The starting design is a helical minibinder of 94 residues, modelled against peptide methionine sulfoxide reductase from Roseobacteraceae. Its second and third helices lie across the target's strands and the neighbouring loops.

Target sequence: MAAFQALPAGTHIGKYQGARYVFSKTSFANGKSWKLVAEQLDGPDYISLNLYALQDRTVIRPCEMSLSKVCDFILGLRPEPEDQ

Starting binder sequence: ESIYERYVRRARRILRRARRGRRERGLVSDMVDLFTEYLFELFGDDDEIDDDILLILIEILIEFNRAGSIDEIERIFERYARRARRYKERRRRR

Computed backbone of the complex, before any changes:
């Protein structure tokens, strides 16, 4: 999924539906397994998902929440620019 | 101590904390992370992680999300840990 791939690895700030989140994107097994966790800075929202890059397709699985919730988050999350 | 025994012990520690109400946010997320670490240590380097191993991860994640109790999460972890160990043994002999 191109939107997920475009997200920066590591820990960053982003906006989703007008709220700010800290999110962390981590890879394992040379990019075959990924984890994205996000926490809302000014509220209670929490996102957790794993992504698995199979040979012929990508599988996204949420932890403790709906698939639509994590998919909507990925599509709508906009990382904030940061200085290096 | 085997890889299996080490990770089952770690799983039980996490779940004991959860039973006492001291669990961190995302118990399923934490258990998936632990099982992921177990599988990747069990199967060694990244060159041996294939779709069959990834499918095991997908299956246990689905099972964890459907679990109705901490006891069920513990049984799921142990069942899949034994399954993965047996799969590793069969794969090694091939």
């Amino acid at each position: 999924m191109a939107a997920f791939q475009a997200l920066p690895a590591g820990t960053h700030i982003g906006k989703y539906q007008g709220a700010r989140y800290v999110f962390s994107k981590t890879s394992f097994a040379n990019g075959k397994s990924w984890k994205l966790v996000a926490e809302q800075l000014d509220g209670p929202d929490y996102i957790s998902l794993n992504l698995y890059a199979l040979q012929d397709r990508t599988v996204i699985r949420p932890c403790e929440m709906s698939l639509s919730k994590v998919c909507d988050f990925i599509l709508g999350l906009r990382p904030e620019p940061e200085d290096q | 101590e085997s890889i299996y025994e080490r990770y089952v012990r770690r799983a039980r520690r996490i779940l004991r904390r959860a039973r006492r109400g001291r669990r961190e946010r995302g118990l399923v997320s934490d258990m998936v992370d632990l099982f992921t670490e177990y599988l990747f240590e069990l199967f060694g380097d990244d060159d041996e992680i294939d779709d069959d191993i990834l499918l095991i991860l997908i299956e246990i994640l689905i099972e964890f999300n459907r679990a109705g109790s901490i006891d069920e999460i513990e049984r799921i972890f142990e069942r899949y840990a034994r399954r993965a160990r047996r799969y590793k043994e069969r794969r090694r002999r091939r």

Just before helix 2, binder R25 reaches target E39 and Y46. Binder L27 and V28 hydrogen-bond through their backbones to target E64, S29 bonds to target K35 and S48, and D33 forms a salt bridge with target K35. Binder F40 and I49 lie against target A29. Helix 3 offers the binder's greasy L54, L57, I58 and L61 to a patch around target Y52, and binder N65 bonds to the target's backbone.

All the structures and binding effects here come from computation, not experiment. Each trial makes its swaps in the running best, initially the starting design, and only an improvement is carried forward. Residues belong to the binder unless marked as the target's.

Q: What does D33Y+L57I do, in helices 2 and 3?

A: It is predicted to weaken binding greatly. The variant has no reliable modelled placement, so its contacts are unknown. Tyrosine cannot replace D33's charge pairing with target K35, and isoleucine changes the shape presented to target Y52. Either could be responsible.

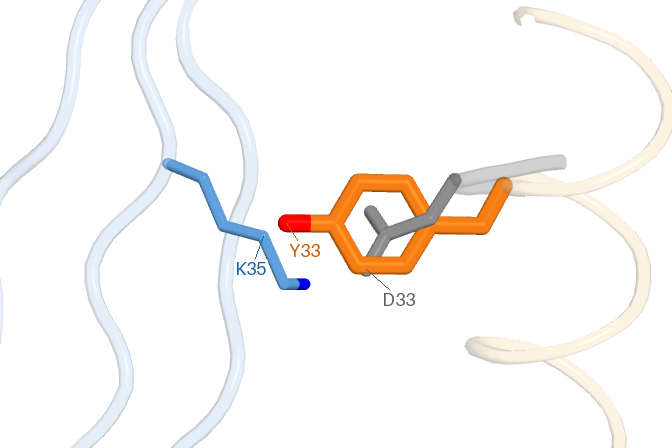
D33Y beside target K35, with the old side chain in gray, the new one in orange and target residues in blue. Throughout, dashed lines are the polar contacts of just the one model drawn; a bond that most other predictions lack is treated as absent in the text.

Q: How does R25V+S29R fare, around the start of helix 2?

A: A large drop in affinity is expected, and the binder's position becomes uncertain. Valine cannot make R25's salt bridge to target E39. Arginine replaces a small serine bonded to target K35 and S48, plausibly bringing too much bulk and a positive charge next to that lysine.

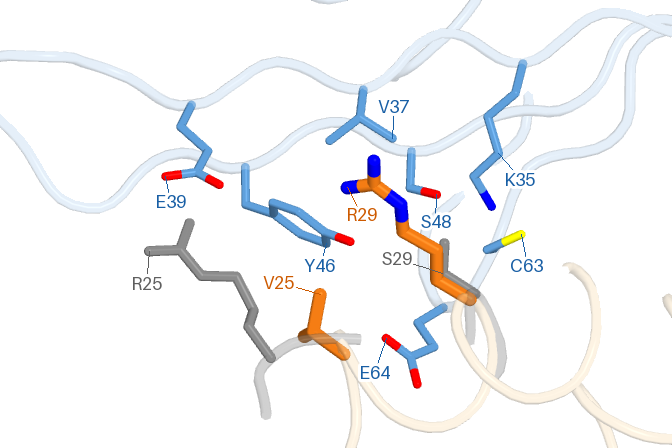
S29R and R25V near target K35, E39, Y46 and S48, with the variant laid onto the earlier design's pose.

Q: What about D46E+L54V, in a loop and helix 3?

A: The pair is predicted to be deleterious. Neither acid at position 46 holds a steady contact. V54 still touches target L54, as the leucine did, and adds target Y52, while F40 loses target S33 and D51 no longer sits near the like charge of target D56. These mixed changes offer no clear explanation.

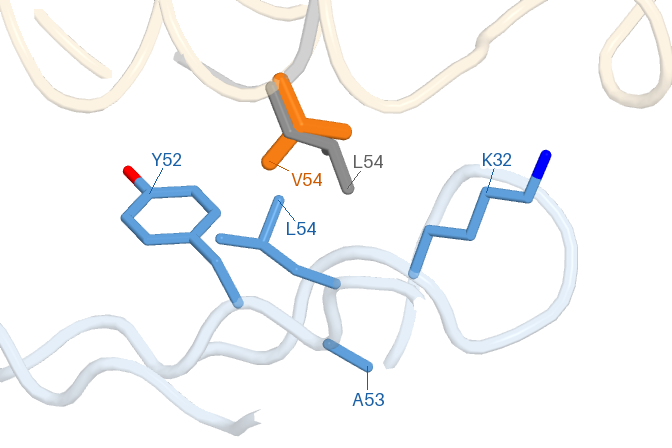
L54V with target K32, Y52, A53 and L54.

Q: What comes of D51N+L54W, both in helix 3?

A: The variant is far inferior by the score, with no dependable binding arrangement. D51 touched target L54 and Q55 and bonded to the latter's backbone. Asparagine removes a possible repulsion from target D56, but it may bond differently, and tryptophan may be too large for the spot against target L54.

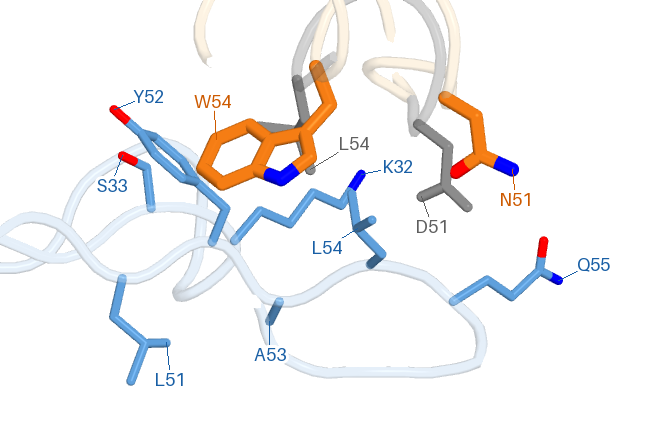
L54W and D51N near target Y52, L54 and Q55, with the variant laid onto the earlier design's pose.

Q: And R25Y+D33W, which brings in two aromatic side chains?

A: This is predicted to be very harmful. Y25 stays against target Y46, W33 spreads over target T26, F28 and K35, and T36 gains target F28. However, the salt bridges to target E39 and K35 both vanish, suggesting that added surface does not make up for the lost charge pairing.

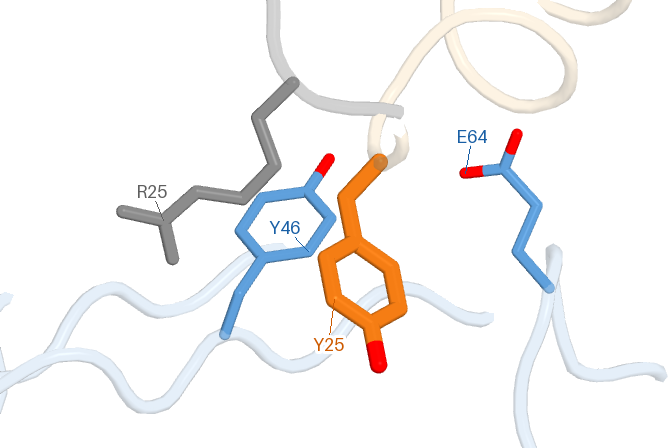
R25Y with target Y46 and E64, the old binder laid onto the new pose.

Q: What happens with L57M+L61M, one turn apart on helix 3?

A: It is predicted to strengthen binding, and becomes the running best. M57 keeps the contact with target Y52. M61 keeps target N50, Y52 and R61 and also reaches target C63. I58 and I62 now meet target R61, and S29 gains a backbone bond to target E64, although N65 loses its bond there and F40 leaves target S33. Long, flexible methionines may let the helix settle more snugly, but the credit belongs to the pair.

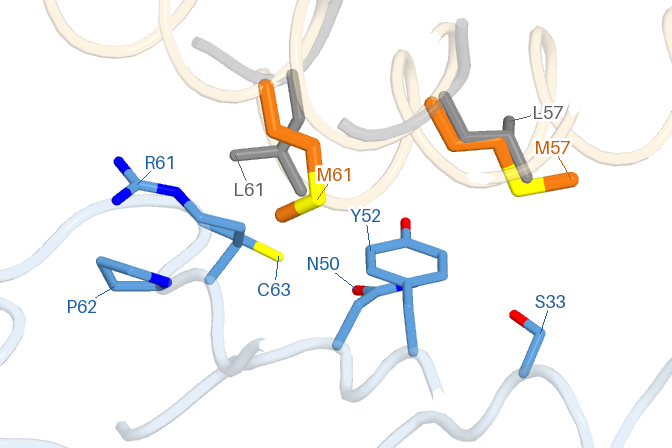
L61M and L57M with target N50, Y52, R61 and C63.

Q: What is the effect of D47E+I49T, in the loop before helix 3?

A: It is predicted to be neutral, so the methionine design stands. D47 only grazed target N30, and E47 has no steady partner. T49, like the isoleucine, rests on target A29 and bonds to target K32 through its backbone, an interaction that needs no particular side chain.

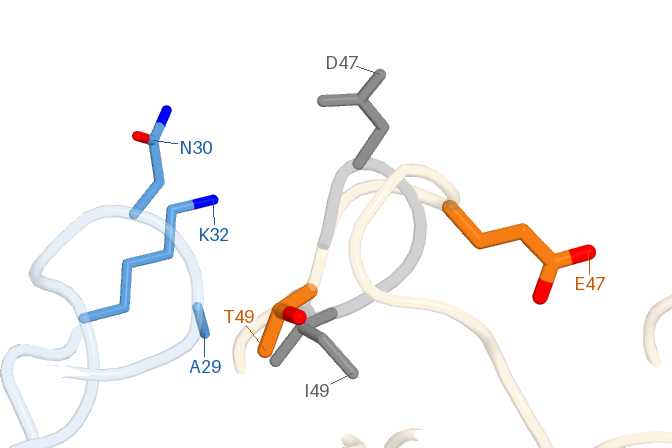
I49T and D47E with target A29, N30 and K32.

Q: How does D46Y+I58V compare, in that loop and helix 3?

A: Affinity is expected to stay about the same, and neither swap is kept. Y46 retains the aspartate's contact with target A29, adding target N30 and a backbone bond to target K32, while I49 shifts from target A29 to K32. V58 touches target Y52, V59 and R61 just as isoleucine did, so the smaller branched side chain seems adequate.

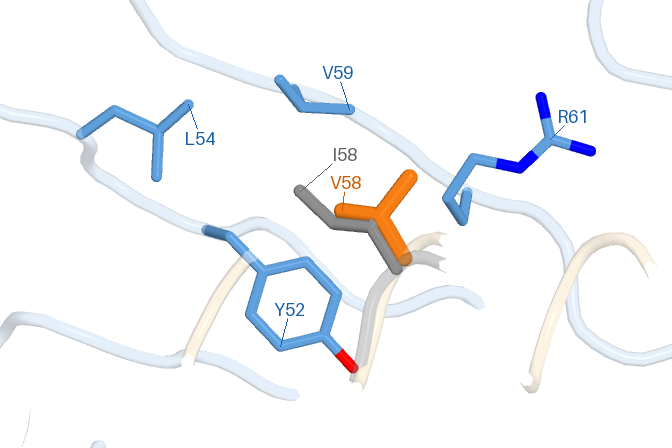
I58V with target Y52, L54, V59 and R61.

Q: What does F40H+I49M do, in helix 2 and the following loop?

A: It is expected to reduce affinity. F40 lay against target F28 and A29, whereas the more polar histidine only brushes target F28. M49 keeps target A29 but loses the backbone bond to target K32. Poorer cover of this nonpolar patch and the missing bond are both plausible costs.

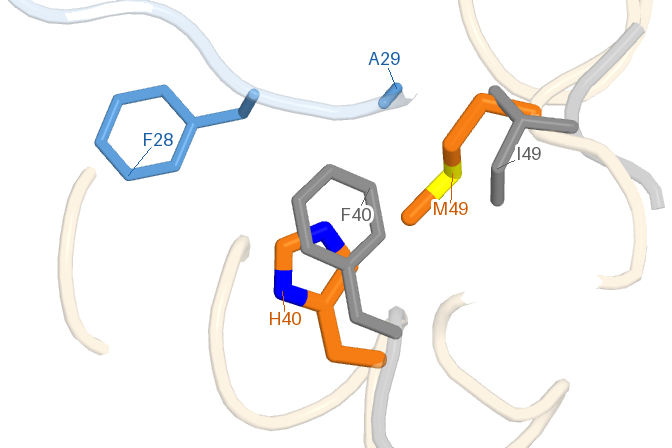
I49M and F40H with target F28 and A29.

Q: What about D46S+I58L?

A: These swaps are predicted to be strongly deleterious, leaving no trustworthy pose. D46 touched target A29, and I58 sat among target Y52, V59 and R61. Isoleucine and valine both branch next to the backbone, while leucine branches farther out and may fit poorly. The serine's part cannot be separated.

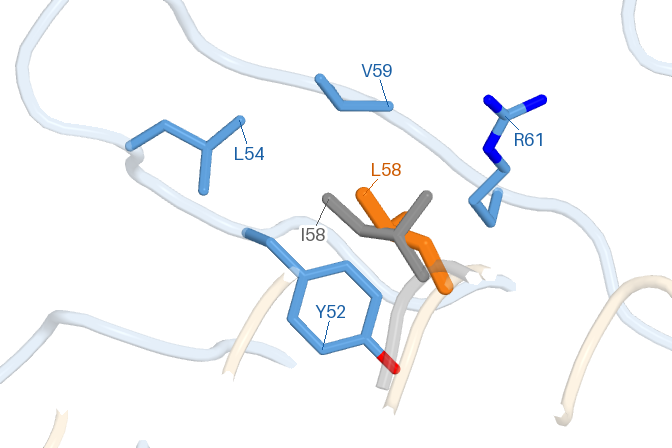
I58L with target Y52, L54, V59 and R61.

Q: How does D51Y+L55R turn out, early in helix 3?

A: Binding is predicted to weaken sharply, and the complex cannot be modelled with confidence. Tyrosine replaces the compact aspartate that bonded to the backbone of target Q55. L55 only skimmed target L54 and R57, and an arginine there could be repelled by the positive charge of target R57.

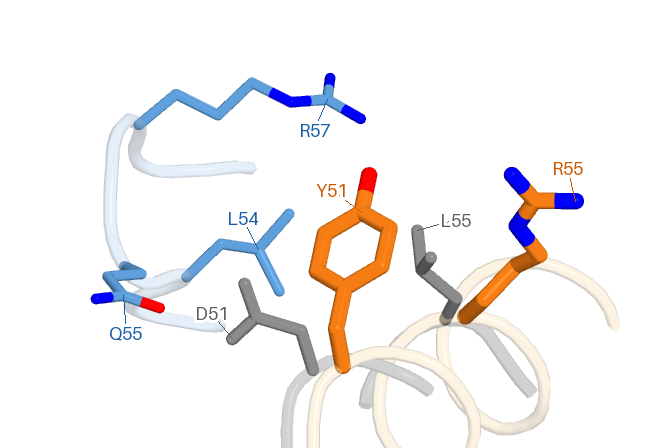
D51Y and L55R near target L54, Q55 and R57, with the variant laid onto the earlier design's pose.

Q: And L55E+N65H, both on helix 3?

A: This pair is expected to enhance affinity, and joins the methionines in the running best. E55 turns a glancing contact into a salt bridge with target R57 and leans on target L54. N65 bonded to target R61 and the backbone of target P62 and C63. H65 instead lays its ring against target P62 and E64 and bonds to the backbone of target M65. G26 loses a backbone bond to target E64, but the complementary charge and ring contact plausibly outweigh that.

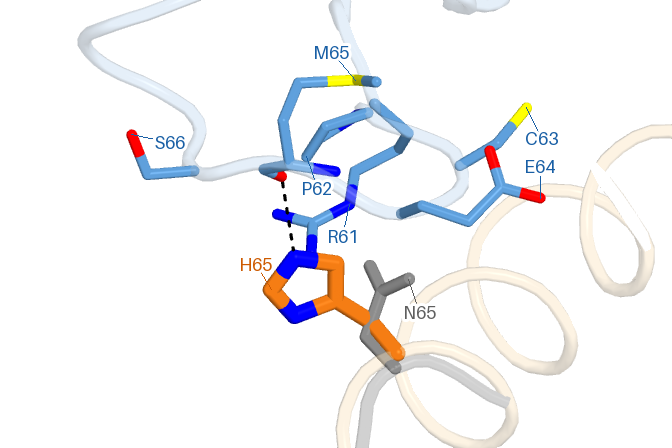
N65H with the target stretch from R61 to S66.

Q: What comes of H65N+R91L, in helices 3 and 4?

A: The result is inferior by the score. N65 regains its bonds to target R61, P62 and C63, and G26 its bond to target E64, but the histidine's contacts are gone. Position 91 has no steady target contact with either side chain, so losing histidine is the likelier cause, though an indirect effect of R91L remains possible.

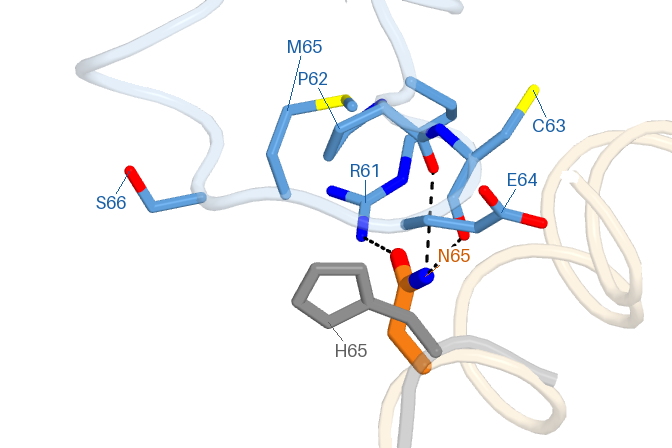
H65N with target R61, P62, C63, E64 and M65.

Q: What happens with M61V+H65N?

A: It is predicted to be very harmful. M61 spanned target N50, Y52, R61 and C63, but the short valine reaches only target R61. N65 bonds to the backbone of target P62 and E64 in place of the ring's contacts, and G26 gains a backbone bond to target E64 as S29 loses one. Shrinking both side chains may loosen this end of the helix.

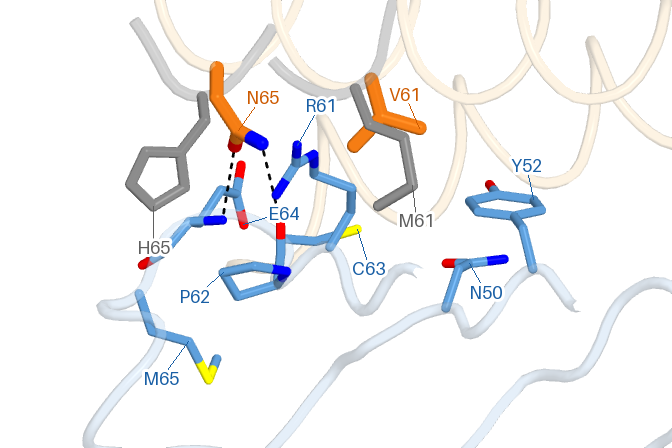
H65N and M61V with target N50, Y52 and the stretch from R61 to M65.

Q: How does I60N+M61V fare, at adjacent positions in helix 3?

A: It is predicted to be harmless but no gain, so it is not kept. Position 60 has no steady target contact before or after. V61 gives up target N50 and C63 but holds target Y52 and R61. Elsewhere, T36 replaces F40 against target F28, I58 loses target R61, and G26 bonds to target E64. Valine can evidently serve here with H65 present, so the previous trial's drop cannot be pinned on M61V alone.

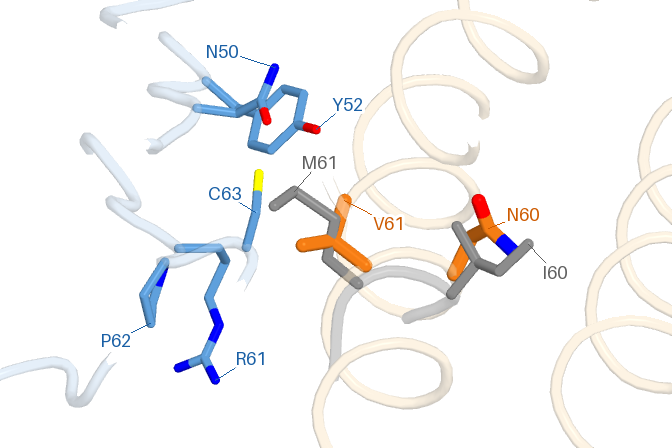
M61V and I60N with target N50, Y52, R61, P62 and C63.

Q: What is the effect of M57I+I58T?

A: A steep loss of affinity is expected, with no convincing docked structure. Both original residues touched target Y52. Threonine puts a hydroxyl into a largely greasy contact, and isoleucine at 57 is stiffer than methionine. Both variants with I57 fare badly, though each has a second swap.

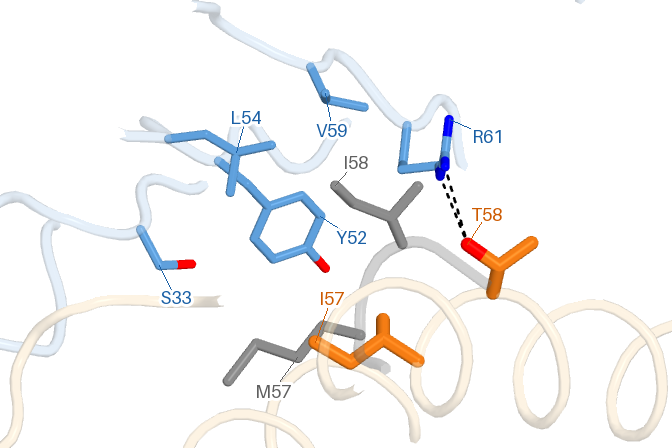
I58T and M57I with target S33, Y52, L54, V59 and R61.

The best design overall is the start plus L55E+L57M+L61M+N65H. It is predicted to bind more strongly than the start, and its interface is modelled with confidence.

Final binder sequence: ESIYERYVRRARRILRRARRGRRERGLVSDMVDLFTEYLFELFGDDDEIDDDILEIMIEIMIEFHRAGSIDEIERIFERYARRARRYKERRRRR

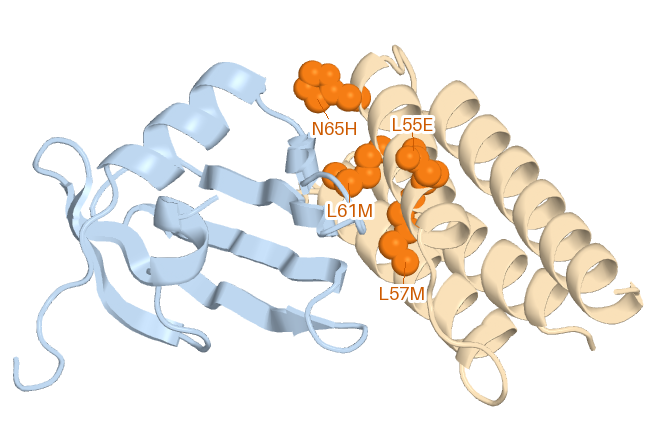
The whole final complex, with the target in pale blue, the binder in pale orange and the side chains that differ from the start as orange spheres.

So what does this target want? With swaps made only in pairs, each preference is an inference. The predictions favor a nonpolar face on helix 3 over target Y52, V59 and R61: leucine at 54, methionine at 57, isoleucine or valine at 58, and methionine at 61, where valine can be tolerated alongside H65. At the edges, they favor glutamate at 55 opposite target R57 and histidine at 65 against target P62 and E64.

They also favor keeping the small, polar S29 and acidic D33 by target K35, the backbone bonds from L27 and V28 to target E64, F40 over target F28 and A29, and D51 by target Q55. R25 is best left alone, although in the final model it rests on target Y46 without its salt bridge. Loop positions 46, 47 and 49 accept some variation.

The predictions argue against arginine at 29 or 55, near the target's own positive charges, and against large aromatics at 25, 33, 51 or 54. Histidine at 40, isoleucine at 57, and leucine or threonine at 58 also appear only in variants predicted to bind less well.